Binder design against a Streptomyces polyketide cyclase

The target is a polyketide cyclase from an unclassified Streptomyces, possibly one domain of it.

Target sequence: MTTDTIAPAQPRSWTFLDKESGDPLSFTCMPGCVIRHDIVDADQKKHPDDIMCWTRPNGAPRLPVDSRGFPEDVSVLSAHIEVKPLATSMADRLPHVNLEIVEDQHIVGLDPDSLAMVIDVLARQLDALRRTRADLVRLRAEHLGQLAPEGVRR

Starting minibinder sequence: QSRRYLYRIVAKIMLDKDQLPRRLRRAVKATYPKLMTGEPITEQDVEDLREARAYLVSQGKKVPSLD

Computed backbone of the complex, before any changes:
Amino acid sequence: MTTDTIAPAQPRSWTFLDKESGDPLSFTCMPGCVIRHDIVDADQKKHPDDIMCWTRPNGAPRLPVDSRGFPEDVSVLSAHIEVKPLATSMADRLPHVNLEIVEDQHIVGLDPDSLAMVIDVLARQLDALRRTRADLVRLRAEHLGQLAPEGVRR
Amino acid sequence: QSRRYLYRIVAKIMLDKDQLPRRLRRAVKATYPKLMTGEPITEQDVEDLREARAYLVSQGKKVPSLD
């Protein structure tokens, strides 16, 4: 069976050098990994715990954070699935999600149940934000009615 | 310099990213994953990396030249 269609697929296995011993170690890349291990890991001296595979992050929406009147767009709620194939912890060797809320503020190592809980929290807050938007619309209409040119019976 | 060398320099910058001004920290954080995945980087990405390196060197950190 071939994994090659139009362009060669990234090799599934890689070798690096254990930082402590200098010995060659190998790992198998997870399916769907987008890490260029030929750039990041191959033939480098690294701790085995630092080897990681990532899926491509889901498209992270960008929002104008810390605008003070001049918005700078940053990614929010960026998430990817990670596996650390040689980690000492079994939890890190299993696929997990790392979620960046904003600006290096992360929730790491989320399993499916933990991720579901985070999603529920965020969903409830989105509902609250929708209610705030509705209040904003109402308050803006009231404010503009107080400032509107005469001719409106409000 | 190879993509591998550039990646190693940026990885060193990432170790001290919290010392960068917010704009440069954001720029470096956006470029680092591109290097890890082999995605194209722009001339602006490279210039921001040079600026970030220069800033860290000015703060006493040892960061090799991108050139």
């Amino acid at each position: 069976m071939t994994t090659d269609t139009i362009a060669p697929a990234q090799p599934r296995s890689w070798t690096f050098l254990d930082k402590e011993s200098g010995d060659p170690l190998s790992f198998t890349c997870m399916p769907g990994c987008v890490i260029r291990h030929d750039i990041v890991d191959a033939d480098q001296k690294k701790h085995p715990d630092d080897i990681m595979c990532w899926t491509r992050p889901n498209g992270a929406p960008r929002l104008p954070v810390d605008s003070r009147g001049f918005p700078e767009d940053v990614s929010v709620l960026s998430a990817h699935i990670e596996v650390k194939p040689l980690a000492t912890s079994m939890a890190d060797r299993l696929p997990h999600v790392n979620l960046e809320i904003v600006e290096d503020q992360h929730i790491v190592g989320l399993d499916p149940d933990s991720l579901a809980m985070v999603i529920d929290v965020l969903a409830r807050q989105l509902d609250a934000l929708r209610r705030t938007r509705a209040d904003l619309v109402r308050l803006r209409a009231e404010h503009l009615g107080q400032l509107a040119p005469e001719g409106v019976r409000r | 310099q190879s993509r591998r060398y550039l990646y190693r320099i940026v990885a060193k910058i990432m170790l001290d990213k919290d010392q960068l001004p917010r704009r440069l920290r954001r720029a470096v954080k956006a470029t680092y994953p591109k290097l890890m995945t082999g995605e194209p980087i722009t001339e602006q990405d490279v210039e921001d990396l040079r600026e970030a390196r220069a800033y860290l060197v000015s703060q006493g950190k040892k960061v090799p030249s991108l050139d």

All structures and binding effects here are computed estimates that only experiments could confirm.

Design 1 makes R4→M/R22→N/E39→R in the starting binder, the first parent. Binder R4 lies against target I39 and hydrogen-bonds to the backbone of target A42. Binder R22 forms salt bridges with target D66 and E103, and binder E39 with target R56. The combination is predicted to be harmful, and the parent stays. No reliable bound arrangement emerges, but losing charge pairs at two sites is a plausible cause.

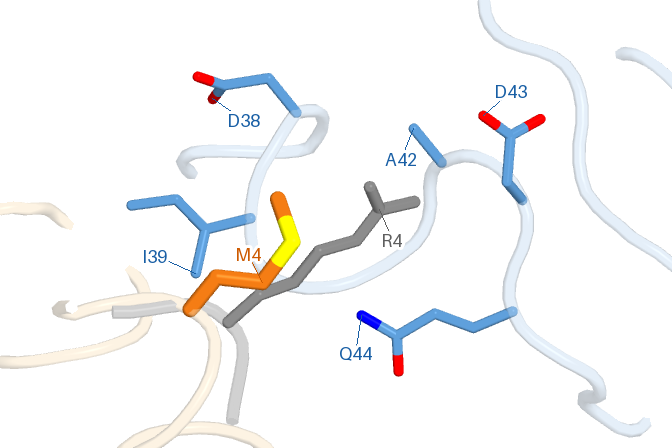
R4→M beside target D38, I39, A42, D43 and Q44, with the old side chain gray, the new one orange and target residues blue. In every panel, a dashed line is a polar contact in that particular model; the description keeps to bonds found in a majority of the models.

Design 2 tries R3→Q/K29→L/L35→R. Binder R3 and L35 only graze target I39, while binder K29 pairs with target E100 and D104. The prediction is that this is very harmful, so it is dropped. The variant cannot be placed with confidence. Leucine has no charge to offer the two carboxylates, though the other mutations may share the blame.

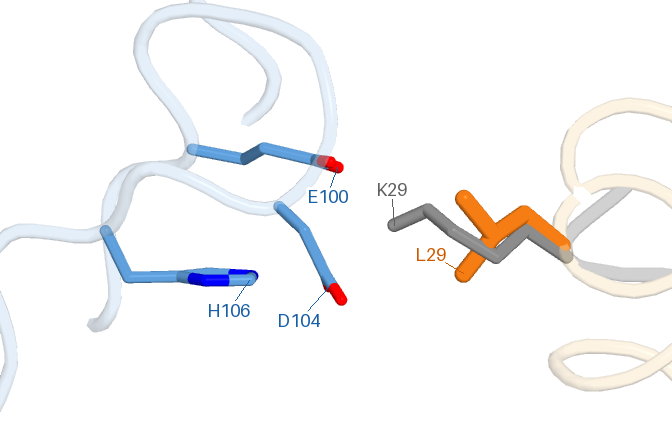
K29→L near target E100, D104 and H106, with the variant laid onto the parent's pose.

Design 3, R3→V/K29→E/L35→I, changes the same two light contacts with target I39 and the same lysine between target E100 and D104. It is predicted to be harmful and is set aside. The binding geometry is uncertain, but a glutamate facing two acidic residues would probably turn attraction into repulsion.

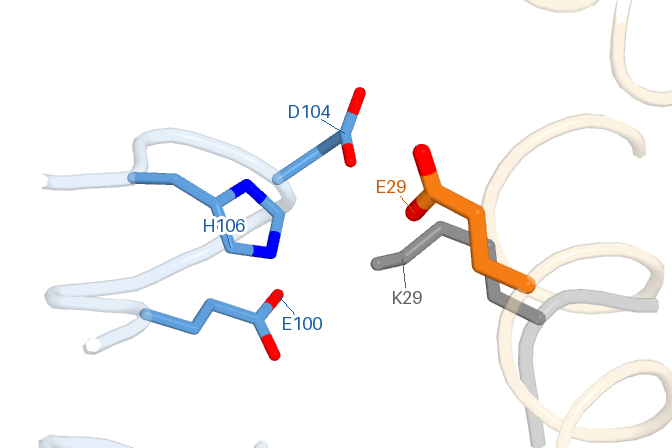
K29→E with target E100, D104 and H106.

Design 4 combines Y7→D/R26→M. Binder Y7 rests on target I39 and V40. Binder R26 forms salt bridges with target E72 and E103, touches V74 and hydrogen-bonds to the V65 backbone. The pair is predicted to be harmful, leaving the parent in place. No dependable complex is modelled. Either mutation could be responsible, since aspartate suits a hydrophobic patch poorly and methionine cannot form salt bridges.

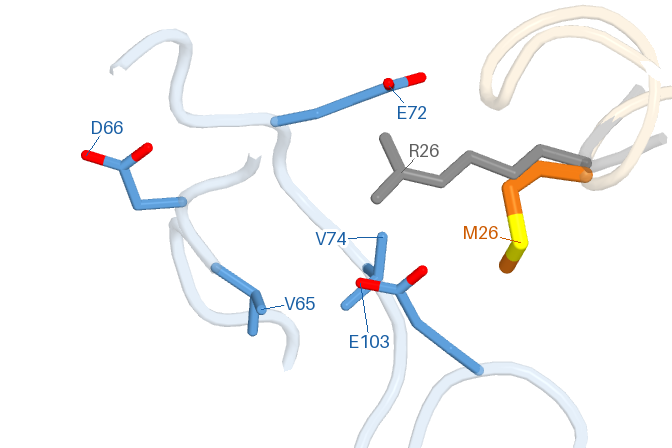
R26→M among target V65, D66, E72, V74 and E103.

Design 5 makes R8→K/R22→Q/K29→Q. Binder R8 brushes target Q44, R22 pairs with target D66 and E103, and K29 with target E100 and D104. These mutations are predicted to be harmful and are not kept. The placement is again uncertain. Glutamine can donate hydrogen bonds, but two neutral amides probably make weak substitutes for positive charges on this acidic surface.

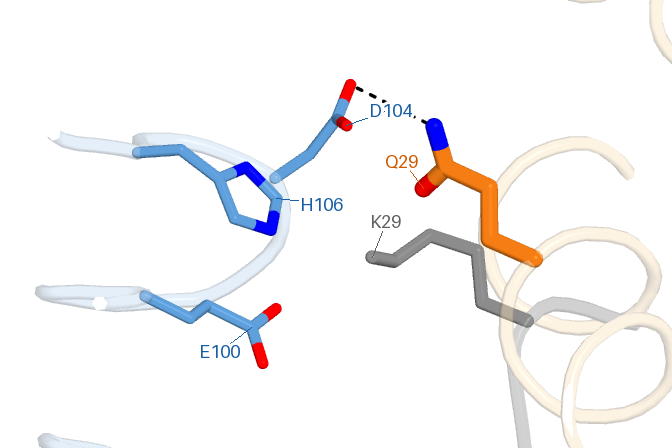
K29→Q with target E100, D104 and H106.

Design 6 changes only R26→E, at the binder arginine that bridges target E72 and E103. The reversal is predicted to be harmful, and the parent stands. Although no trustworthy pose results, the effect belongs to this one position. The likely reason is that a carboxylate both loses the salt bridges and repels their former partners.

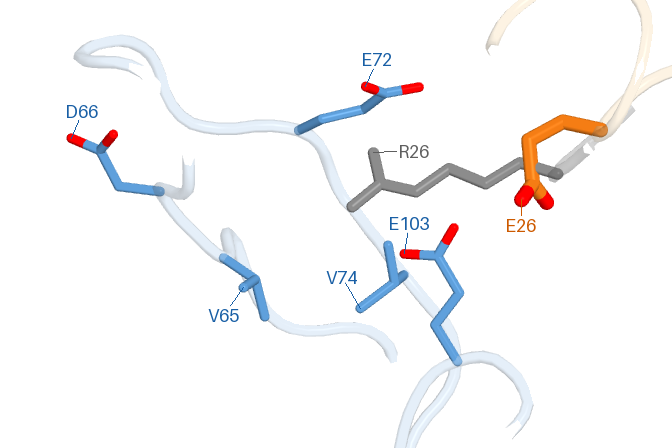
R26→E among target V65, D66, E72, V74 and E103.

Design 7 is Y7→W/R26→W/K29→E. It alters the binder tyrosine on target I39 and V40, the arginine at target E72 and E103, and the lysine at target E100 and D104. Together they are predicted to be strongly harmful and are discarded. There is no credible pose to inspect. Removing two positive charges and adding a negative one could be enough, so this says little about tryptophan at position 7.

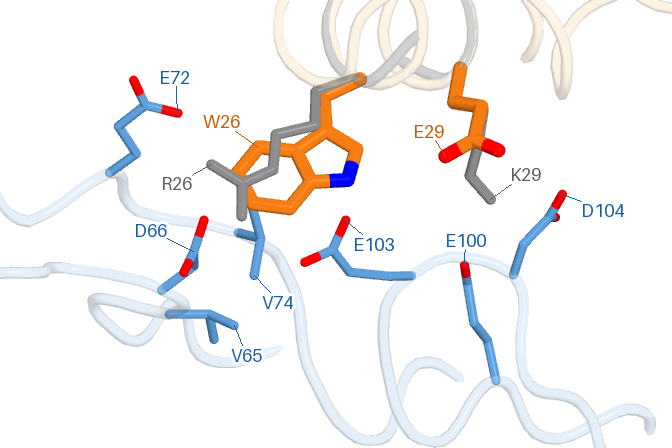
R26→W and K29→E laid onto the parent's pose, near target E72, V74, E100, E103 and D104.

Design 8 tries R3→E/R22→Y. Binder R3 is only just in reach of target I39, and binder R22 pairs with target D66 and E103. The change is predicted to be harmless but brings no gain, so the parent stays. Binder E3 packs against target I39 and forms a salt bridge with target R36. Binder Y22 hydrogen-bonds to target S67 and E103 and lies against S67 and R68. These new contacts may roughly repay the lost salt bridges.

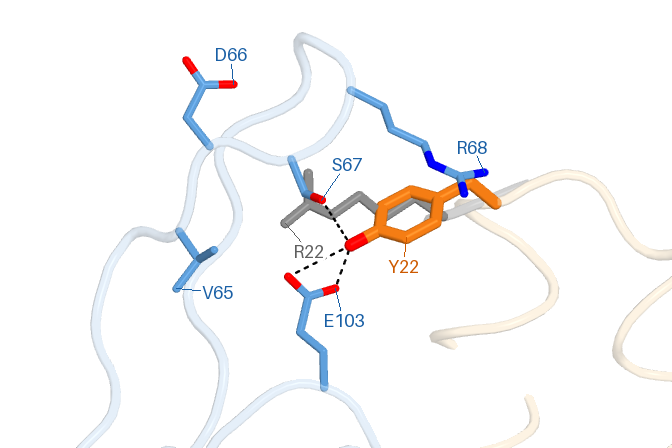
R22→Y with target V65, D66, S67, R68 and E103.

Design 9 makes K17→Y/P33→F. Binder K17, in the first helix, scarcely reaches target D104, and binder P33, in the second, has no steady contact. The pair is predicted to be helpful and becomes the parent. Y17 packs against and hydrogen-bonds to target D104, while F33 covers target W54 and P57. Replacing proline may also steady the helix. The added contacts apparently outweigh some lost packing by binder R4 and K29 and the approach of binder R3 to the like-charged target R36. Neither mutation can be credited alone.

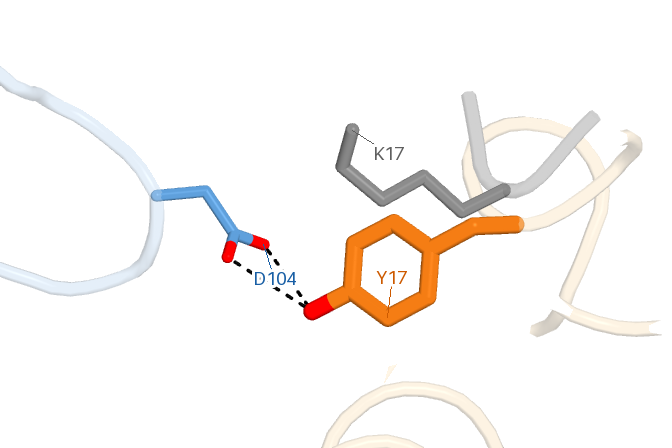
K17→Y beside target D104.

Design 10 swaps basic residues with R22→K/R26→K/K29→R. In this parent, binder R22 pairs with target E103, touches S67 and E72, and hydrogen-bonds to the V65 and F70 backbones. Binder R26 pairs with target E72 near the like-charged R62, and binder K29 with target E100 and D104. The swaps are predicted to be harmful and are rejected. R29 keeps both salt bridges and K26 reaches target E72, E103 and the D73 backbone, but K22 is left with only a salt bridge to E72. Charge alone seems insufficient, perhaps because lysine cannot reproduce arginine's spread of hydrogen bonds.

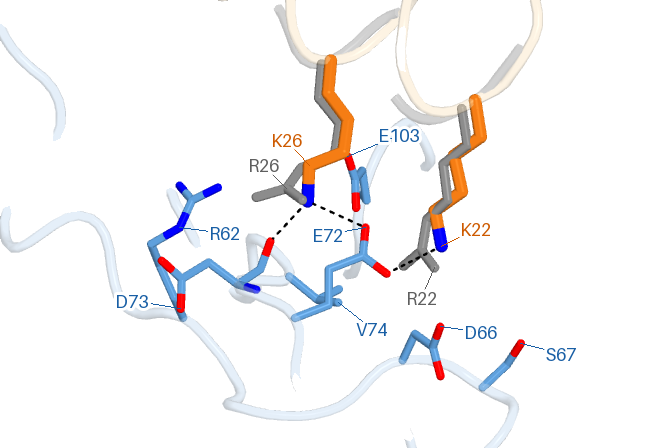
R26→K and R22→K with target R62, D66, S67, E72, D73, V74 and E103.

Design 11 is V10→I/M36→V/T37→V. Binder V10 has no steady contact, and binder T37 touches target V34. Binder M36 sits on target I35, V40 and W54, with a backbone-to-backbone hydrogen bond to target R36. The set is predicted to be harmless, with no advantage, and is not carried forward. Both new valines keep the same contacts and I10 adds none, suggesting that a smaller hydrophobic residue can serve at position 36.

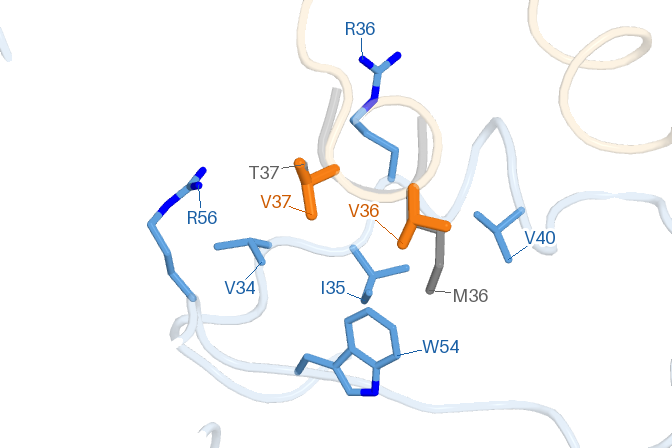
M36→V and T37→V with target V34, I35, R36, V40, W54 and R56.

Design 12 pairs R26→M/M36→Y, replacing the binder arginine at target E72 and the methionine on target I35, V40 and W54. A harmful effect is predicted, and the parent is unchanged. The complex is too uncertain to show new contacts. Tyrosine may crowd the hydrophobic site, but the loss of R26 could explain the result by itself.

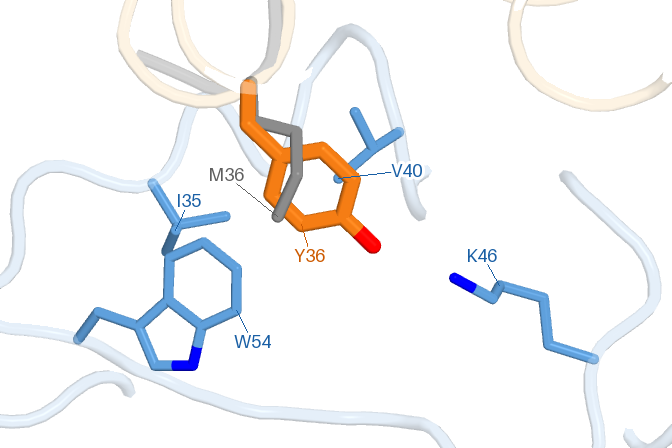
M36→Y with target I35, V40, K46 and W54.

Design 13 makes Y17→F/R22→Q/R26→V. Binder Y17 hydrogen-bonds to target D104, R22 engages target E103 and nearby backbone, and R26 pairs with target E72. This is predicted to be severely harmful and goes no further. No convincing pose is found. Stripping a hydroxyl and two positive charges probably leaves too little to hold the target's acidic side.

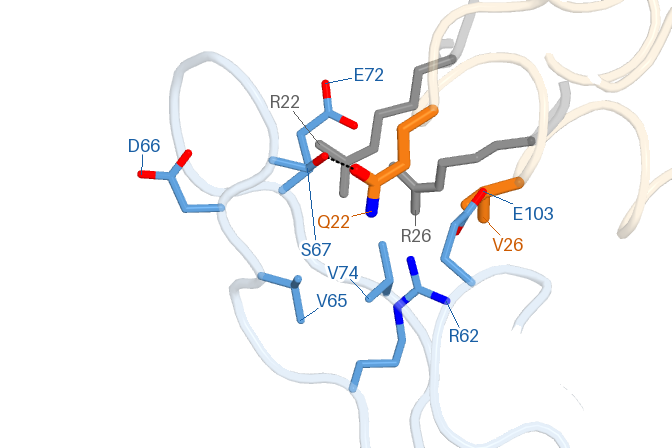
R22→Q and R26→V with target R62, V65, D66, S67, E72, V74 and E103.

Design 14 tries V10→T/Q19→L/T37→V. Of these binder residues only T37 steadily touches the target, at V34. The three are predicted to be helpful and form the next parent. V37 stays on target V34, T10 and L19 make no steady contact, and binder R3 is no longer close to target R36. The contacts do not clearly explain the gain, especially as T37→V was also part of the neutral design 11.

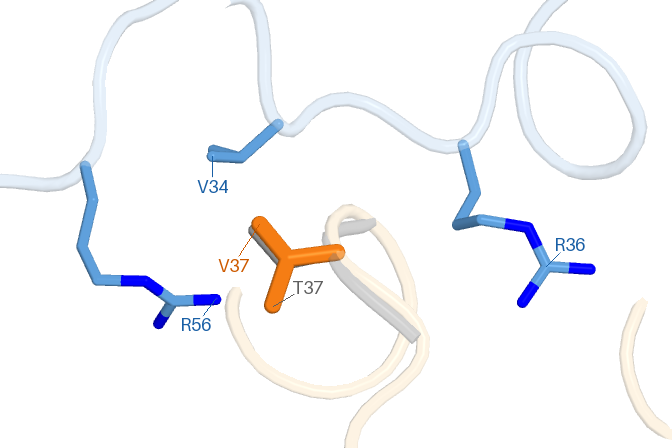
T37→V with target V34, R36 and R56.

Design 15 is the single mutation R25→M, at a binder arginine that only skims target D104. It is predicted to be harmful, so R25 stays. M25 lightly touches target E103, and binder R26 gains a salt bridge there, but binder R22 loses its hold on target E72 and the V65 and F70 backbones. R25 may therefore contribute through its charge and by helping to position its neighbors.

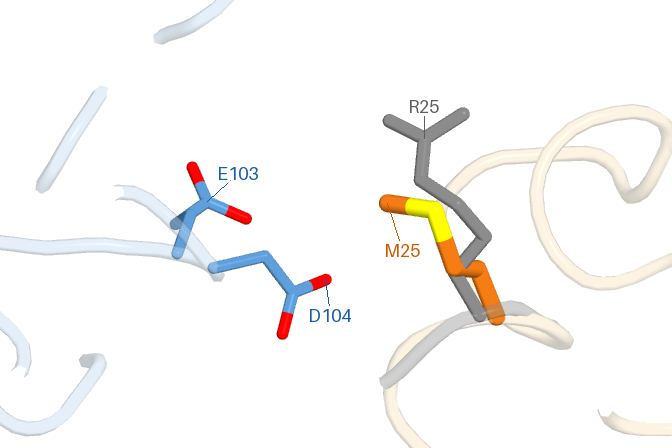
R25→M beside target E103 and D104.

Design 16 makes R26→Y alone, where the binder arginine pairs with target E72 and sits near target R62. The prediction is harmful, and the arginine is retained. Y26 only packs against target V74. That contact and relief from the nearby like charge apparently do not make up for the salt bridge.

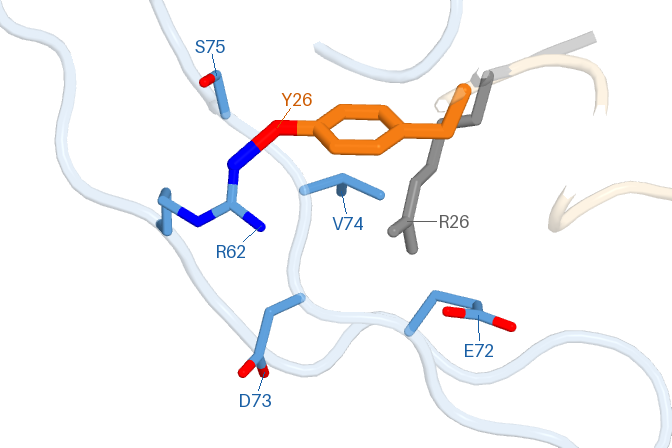
R26→Y with target R62, E72, D73, V74 and S75.

Design 17 changes R3→M, at a binder residue that now rests on target I39. This mutation is predicted to be helpful and is carried forward. M3 keeps that contact, and binder R26 gains packing against target E72. A flexible, uncharged side chain plausibly suits the isoleucine better, and it avoids positive charge in the neighborhood of target R36.

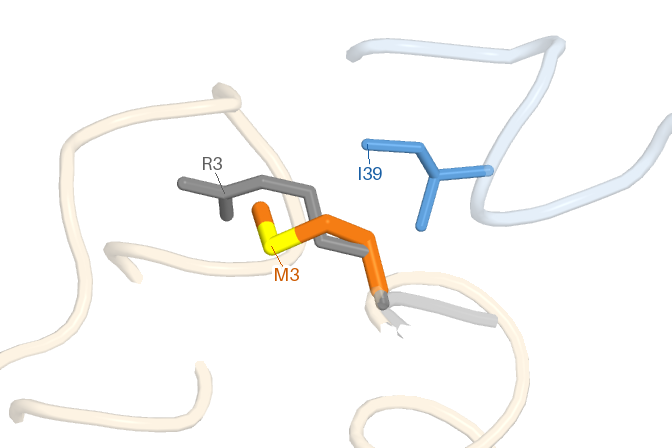
R3→M beside target I39.

Design 18 makes Y5→F/D16→G/K34→R, at three binder positions without steady target contacts. The set is predicted to be helpful and becomes the parent. The new residues make no steady contacts either, but binder R22 gains a salt bridge with target E72, and binder R25 with target D104. The effect looks indirect, possibly through a shift in the helices or the removal of a negative charge facing an acidic target.

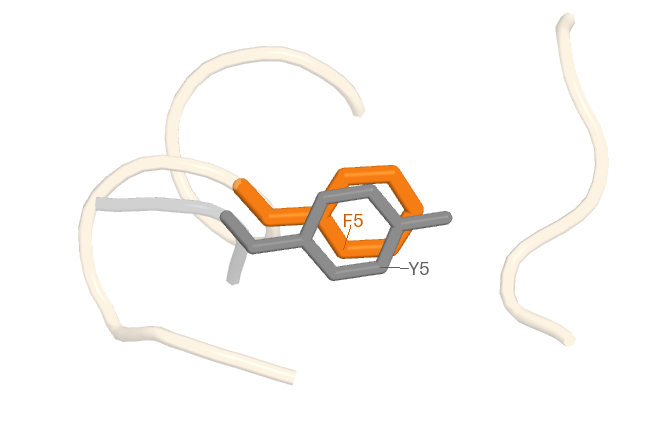
Y5→F, with no target residue close enough to be drawn.

Design 19 tries M3→Y/R8→T/Y17→Q. Binder M3 lies on target I39, R8 on target Q44, and Y17 packs against and hydrogen-bonds to target D104. The combination is predicted to be very harmful, and the parent stays. Y3 still touches I39, but T8 and Q17 have no steady contacts, and binder R26 loses a hydrogen bond to the target D73 backbone. The shorter side chains at 8 and 17 are the likelier causes.

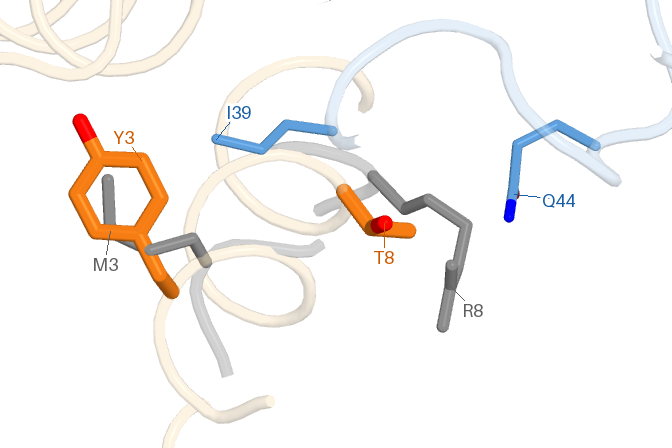
M3→Y and R8→T with target I39 and Q44.

The best overall is design 18, which carries R3→M/Y5→F/V10→T/D16→G/K17→Y/Q19→L/P33→F/K34→R/T37→V. It is predicted to bind far better than the starting binder, with a confidently modelled interface.

Final sequence: QSMRFLYRITAKIMLGYDLLPRRLRRAVKATYFRLMVGEPITEQDVEDLREARAYLVSQGKKVPSLD

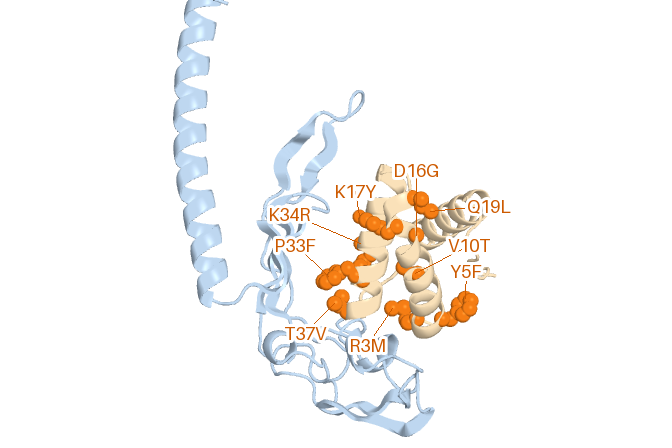
The final complex, with the target pale blue, the binder pale orange and side chains that differ from the start shown as orange spheres.

The predictions favor a binder that serves two kinds of surface. Against the target's acidic E72, E100, E103 and D104, they favor arginine at binder positions 22, 25 and 26, lysine at 29, and a tyrosine at 17 that can hydrogen-bond to D104. Single mutations support R25 and R26 directly, while the case for the others rests on combined changes. Tyrosine at 22 is tolerated alongside R3→E.

On the hydrophobic surface, the predictions favor binder M3 and Y7 over target I39 and V40, binder F33 over target W54 and P57, methionine or valine at 36 against target I35, V40 and W54, and valine or threonine at 37 against target V34. Around this patch, binder R4 hydrogen-bonds to the target D38 and A42 backbones, binder R8 reaches target Q44, and binder E39 pairs with target R56.

The predictions argue against acidic or neutral replacements at binder positions 26 and 29, removing the charge at 25, exchanging lysines and arginines wholesale, and shortening the side chains at 8 and 17 together. They also favor testing positions outside the interface, where mutations can improve predicted binding without touching the target.